User: The target is 3-oxoacyl-[acyl-carrier-protein] reductase from Rotaria.

Target sequence: MFRNALVTGAARGIGRAIALRLARDGLNVAVNDIEASSSGLNKVQQEIEKMGRKSIAITADVSSDKAVETMMQNAAKELGNNNTGRSR

Starting minibinder: SYRAANERFADLLMEIIRRIEEKQPGAPVPIEIEGLEPEEEEGAAAATVKVKPPPPGLPPEFLMIRAKEASEEAVEALIRRLEERLASQ

Structure prediction before any mutation:
Amino acid sequence: MFRNALVTGAARGIGRAIALRLARDGLNVAVNDIEASSSGLNKVQQEIEKMGRKSIAITADVSSDKAVETMMQNAAKELGNNNTGRSR
Amino acid sequence: SYRAANERFADLLMEIIRRIEEKQPGAPVPIEIEGLEPEEEEGAAAATVKVKPPPPGLPPEFLMIRAKEASEEAVEALIRRLEERLASQ
């Protein structure tokens, strides 16, 4: 069962709709887009957190395989590393 | 409308994802879904959805969706392809 997702192109359009739908189904969702779209991306991330799921907004150019690998590792750390959400 | 088309596509995509999970229950097999870009021979309206093996290094139970901005026409074409795929199962 998938517990986490990473959606690229998530600041608007079809990517945004996918990210929100996955969060509505109970997945934690990392969202990515280019820096020029960072304002819309942050809004999507905040919407996901309002649904009670974990999210992180990552700006990166996914044309680089190295950037994609780094992004996947960061998303996995932030989303899959902590199911208790301790905040004190 | 464009928003409604995007939401319908996301619903259909989620159904495909759930069917993949049924065939591989409990398996930590990440999946990359591609094909939101138009194909050149069919123009902007000719987009496809492809379920591909994950890239190396994607963590277990992790789903990756690569999406790019698509016109409403391209999204509607994607919806038709997903509906056909779901109906053929």

Advisor: Every structure and binding outcome here is predicted rather than measured.

User: Would the binder mutant p.Ile31Tyr + p.Leu58Ala be a stronger or a weaker candidate?

Advisor: Neither; it is predicted to be equivalent, so the starting sequence remains the working design. Shortening loop residue 58 gives up target Met72, while binder Val49 and Phe62 gain contacts that may compensate. Neither side chain at 31 steadily touches the target.

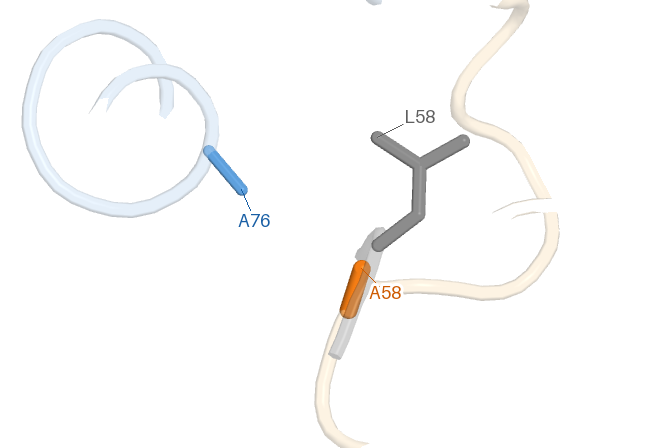
Position of p.Leu58Ala near target Ala76, with the old binder overlaid on the new pose (old side chain gray, new orange, target residues blue). Here and below, any dashes link polar atoms that lie close in one sampled model; the discussion ignores those that don't recur across predictions.

User: Where does p.Leu63Val + p.Ala67Gln stand relative to the working design?

Advisor: Level with it, by prediction, and not adopted. Strand residue 63 keeps its backbone hydrogen bonds but loses target Phe2, Ala5 and Leu22. The longer Gln67 reaches target Gly9, Ile14 and Gly15, possibly offsetting that.

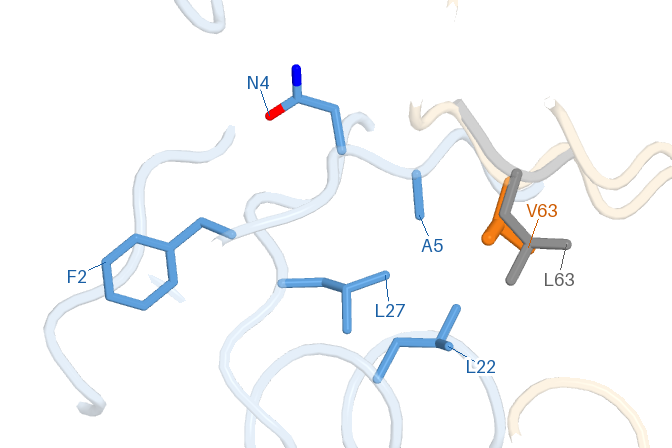
Replacement p.Leu63Val beside target Phe2, Ala5 and Leu22.

User: Does p.Glu21Ala + p.Ile31Met make this a better binder?

Advisor: No, predicted binding is about the same, and neither is kept. In the first helix, Glu21 lies against target Met1 and Phe2 and hydrogen-bonds to the latter's backbone; alanine only grazes that phenylalanine. Position 31 still lacks a steady contact.

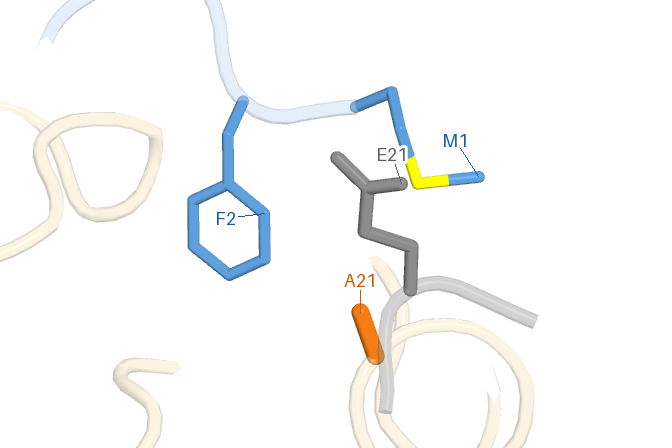
Replacement p.Glu21Ala beside target Met1 and Phe2.

User: Up, down, or flat: binding after p.Asn6Ile + p.Arg18Ala?

Advisor: Down, in the prediction, so both are dropped. Along the first helix, position 6 trades target Gly13 for Ala17, and position 18 loses its salt bridge to target Asp25. The missing charge pair may be responsible, but it isn't tested alone.

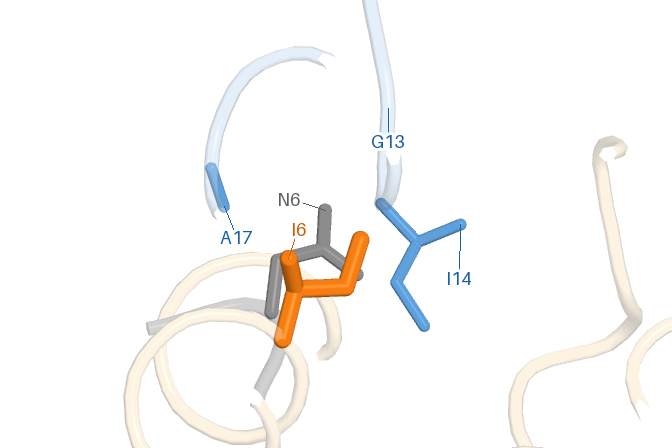
Replacement p.Asn6Ile beside target Gly13, Ile14 and Ala17.

User: Would p.Phe62Met + p.Arg66Val be stronger or weaker?

Advisor: Neither; it models as equivalent, and the working design stands. Met62, still large and hydrophobic, keeps phenylalanine's contacts except target Leu6. Further along the strand, position 66 loses a hydrogen bond to the backbone of target Val62.

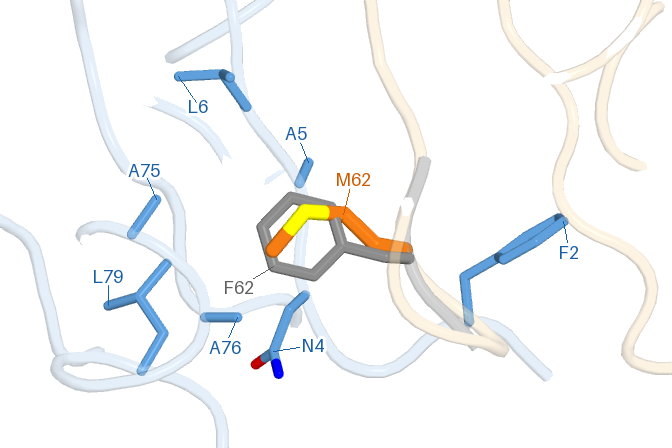
Replacement p.Phe62Met among target Leu6, Ala75 and Ala76.

User: Where does p.Lys52Arg + p.Glu61Gly stand?

Advisor: Ahead in predicted binding, and it becomes the working design. Gly61 keeps the backbone hydrogen bond to target Arg3 and adds one to Asn4, while binder Pro28 settles against target Met1 and Phe2. Glycine's flexibility may extend the strand pairing. Position 52 has no steady contact before or after, though it could contribute indirectly.

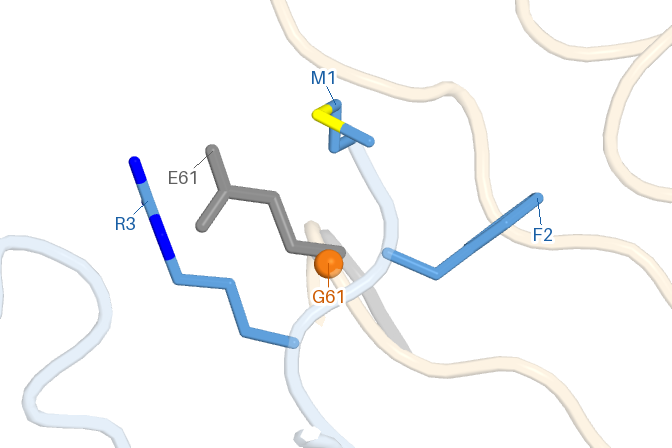
Replacement p.Glu61Gly beside target Met1, Phe2 and Arg3.

User: Does p.Tyr2Ser + p.Val29Thr + p.Val75Met improve the binder?

Advisor: Yes, it is predicted to, and all three carry forward. Position 2 stops grazing target Gly13, 29 still brushes target Phe2, and 75, in the second helix, still rests on target Ile14. Binder Ile20, Gly26 and Pro59 newly engage target Phe2, Met1 and Ala76, respectively. The replaced residues' own contacts don't explain the gain.

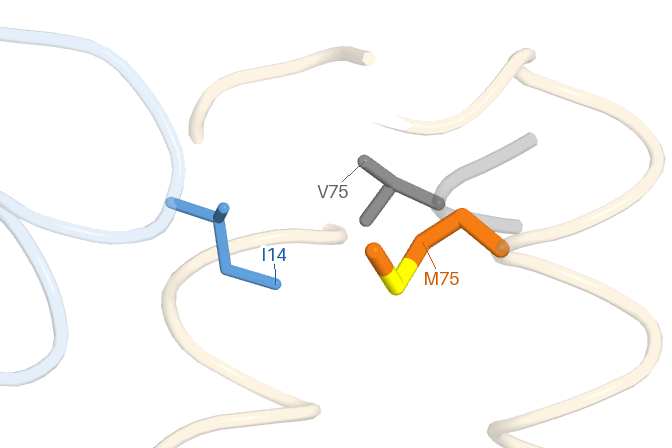
Replacement p.Val75Met beside target Ile14.

User: Up, down, or flat after p.Arg66Glu + p.Glu69Lys?

Advisor: Far down, as modelled, and the mutant is discarded. Loop residue 69 loses its hydrogen bond to the backbone of target Ile14 and brings a positive charge near target Arg12, suggesting repulsion. Position 66 touches lightly either way, but its charge reverses too.

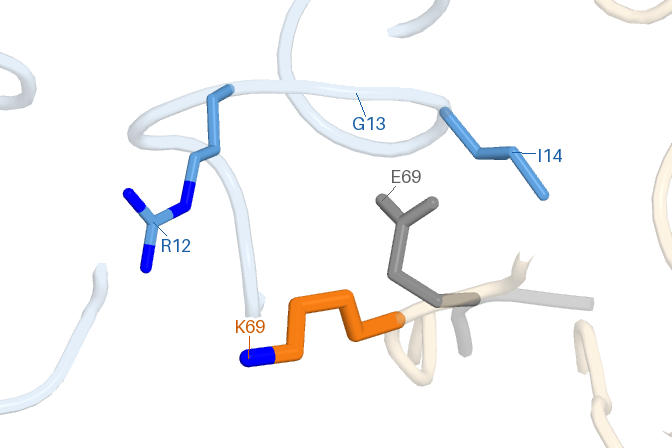
Replacement p.Glu69Lys beside target Arg12 and Ile14.

User: Is p.Glu21Asp + p.Leu58Glu + p.Leu63Ala a stronger or weaker candidate?

Advisor: Much weaker, by prediction, so none is kept. Asp21 loses target Phe2, Glu58 leaves the hydrophobic target Met72, and Ala63 loses target Ala5 while staying backbone-paired. Binder Ile20 and Gly26 also let go of the target's N-terminus. All three positions tolerate other replacements in the starting design, so the losses may add up here.

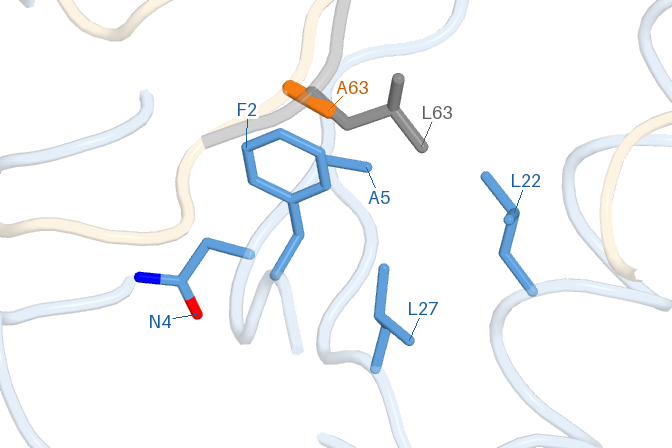
Replacement p.Leu63Ala beside target Phe2, Ala5 and Leu22.

User: Where does p.Glu21Met + p.Gly61Ile stand against the working design?

Advisor: Far behind in the prediction, and set aside. Met21 shifts from target Met1 and Phe2 to Arg3, and Ile61 loses the backbone bonds to target Arg3 and Asn4. A branched residue may resist the shape glycine adopts, though either replacement could be at fault.

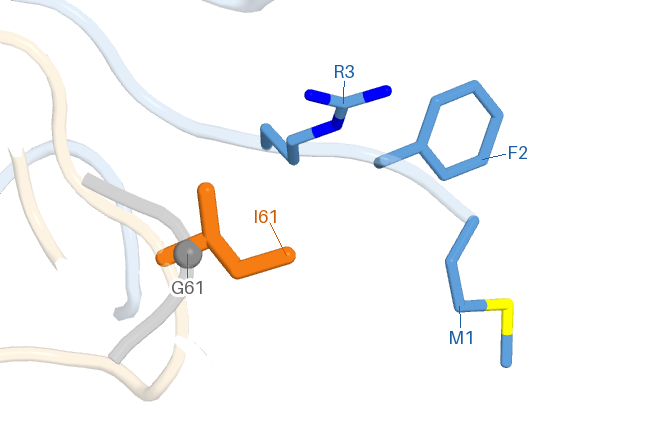
Replacement p.Gly61Ile beside target Phe2 and Arg3.

User: Does p.Met64Phe + p.Lys68Pro + p.Glu73Ala make a better binder?

Advisor: No, it computes as about the same and isn't adopted. The ring at strand position 64 adds target Thr8, Val68 and Met71, while 68 still skims target Ile14 and 73 stays clear. Binder Ala67 and Glu69, flanking the new proline, lose hydrogen bonds to the target, perhaps cancelling the extra packing.

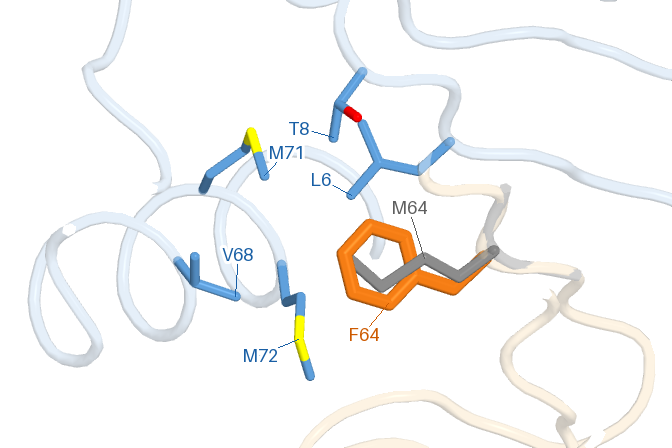
Replacement p.Met64Phe among target Leu6, Val68, Met71 and Met72.

User: Up, down, or flat after p.Leu13Arg + p.Arg18Leu + p.Glu69Asp?

Advisor: Sharply down, by prediction; the working design stays. Arg13 puts a charge against target Ile18 where leucine offers a hydrophobic match, and Leu18 cannot form the salt bridge to target Asp25. These changes plausibly outweigh Asp69's new salt bridge with target Arg12.

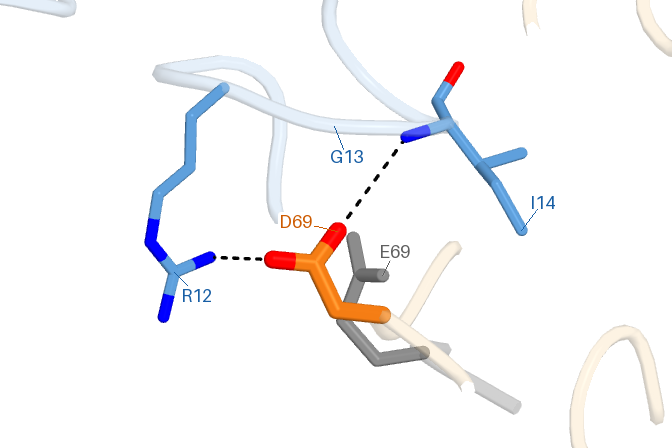
Replacement p.Glu69Asp beside target Arg12 and Ile14.

User: Would p.Phe9Tyr + p.Asp11Asn + p.Ile65Val be stronger or weaker?

Advisor: Neither; expected binding is similar, and nothing carries forward. Tyr9 keeps an aromatic ring on target Ile14 and Ile18, Asn11 turns the salt bridge with target Arg21 into a hydrogen bond, and Val65 preserves strand pairing and contact with target Ile18.

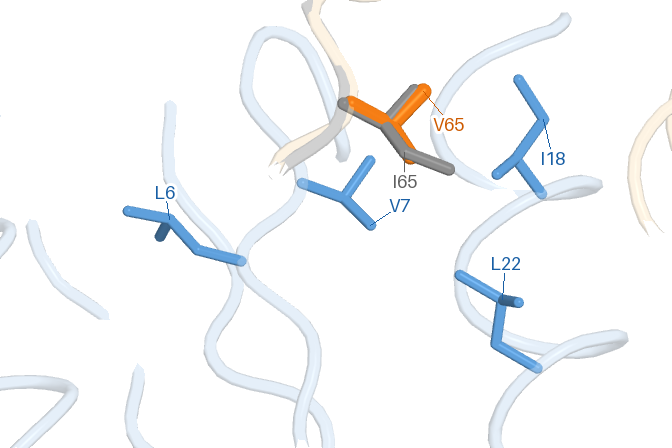
Replacement p.Ile65Val beside target Leu6 and Ile18.

User: Where does p.Ile17Thr + p.Phe62Val stand?

Advisor: Behind, as modelled, so it is dropped. Helix residue 17 still meets target Phe2, though with a more polar side chain. Val62 loses phenylalanine's packing against target Ala75, Ala76 and Leu79, probably because it is too short. Either change may carry the cost.

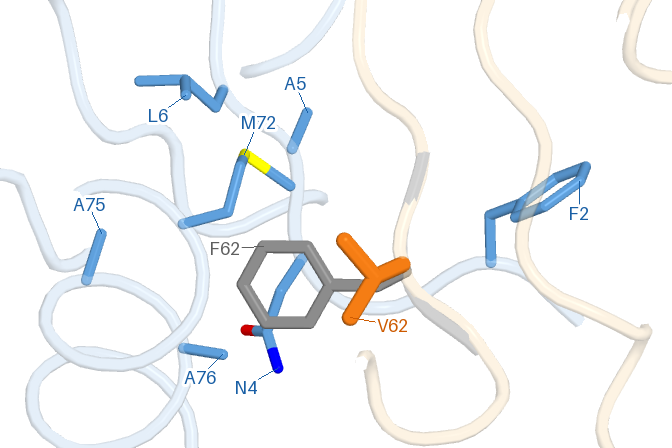
Replacement p.Phe62Val among target Asn4, Met72, Ala75 and Ala76.

User: Does p.Ile17Leu + p.Gly26Ser make this a better binder?

Advisor: No, a worse one by prediction, and neither is kept. Leu17 loses target Phe2, and loop residue 26 loses its backbone hydrogen bond to target Met1. A looser hold on the target's N-terminus is the likely reason.

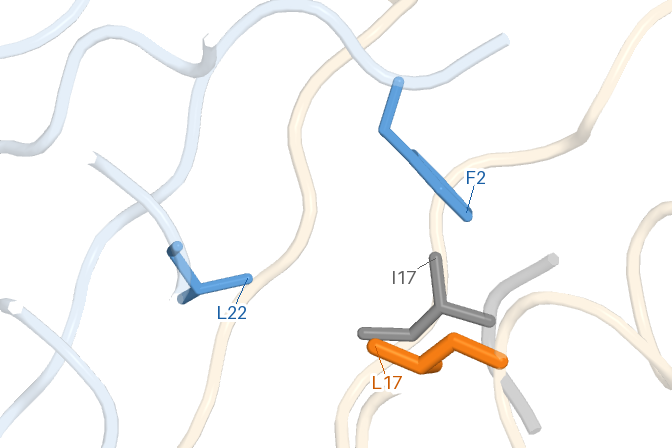
Replacement p.Ile17Leu beside target Phe2 and Leu22.

User: Up, down, or flat after p.Phe9His + p.Phe62Leu?

Advisor: Far down in predicted binding, so both are discarded. The smaller, more polar His9 loses target Ile18 and only brushes Ile14. Leu62 exchanges target Ala75, Ala76 and Leu79 for Met72. Disturbing two hydrophobic patches at once may explain the size of the drop.

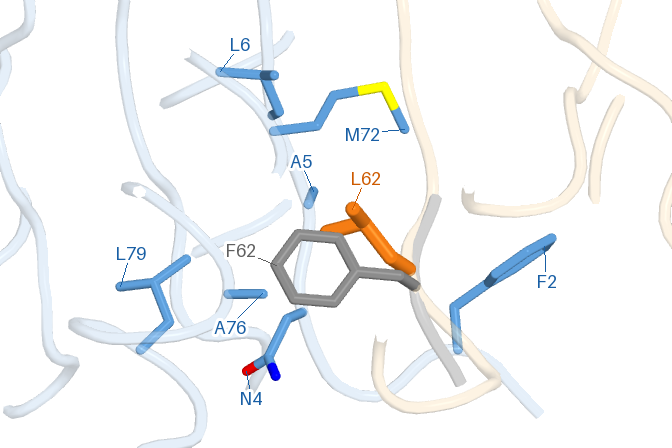
Replacement p.Phe62Leu among target Met72, Ala76 and Leu79.

User: Which design comes out best, and what does this target want?

Advisor: The best carries p.Tyr2Ser + p.Val29Thr + p.Lys52Arg + p.Glu61Gly + p.Val75Met. It is predicted to bind far better than the start, with a confidently modelled interface.

Its sequence: SSRAANERFADLLMEIIRRIEEKQPGAPTPIEIEGLEPEEEEGAAAATVKVRPPPPGLPPGFLMIRAKEASEEAMEALIRRLEERLASQ

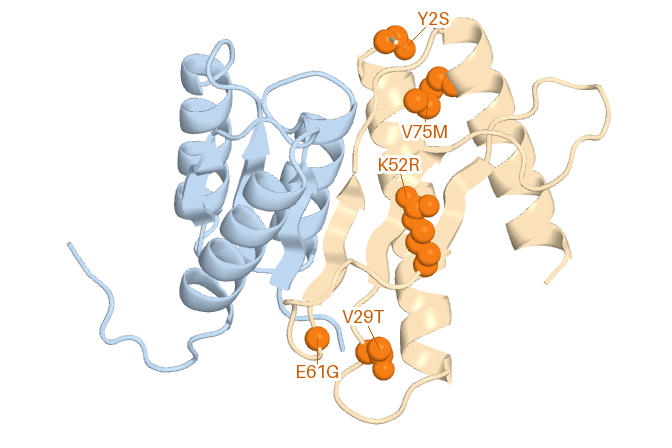
The final complex, with the target pale blue, the binder pale orange and side chains that differ from the start as orange spheres.

The predictions favor backbone pairing with target Arg3 through Thr8, using binder positions 61, 63, 65 and 67, with glycine at 61. They favor a large hydrophobic residue at 62, phenylalanine or methionine, reaching target Ala75 and Ala76.

On the binder's first helix, they favor phenylalanine or tyrosine at 9 and leucine at 13 over the target's Ile14 and Ile18 patch, a polar partner at 11 for target Arg21, and arginine at 18 for target Asp25. Binder Ile17, Ile20, Glu21, Gly26 and Pro28 hold the target's N-terminus.

Every mutant combines replacements, so what to avoid is inferred: positive charge at 13 or 69, histidine at 9, isoleucine at 61, valine or leucine at 62, losing the salt bridge at 18, and changes that loosen the final design's hold on target Met1 and Phe2.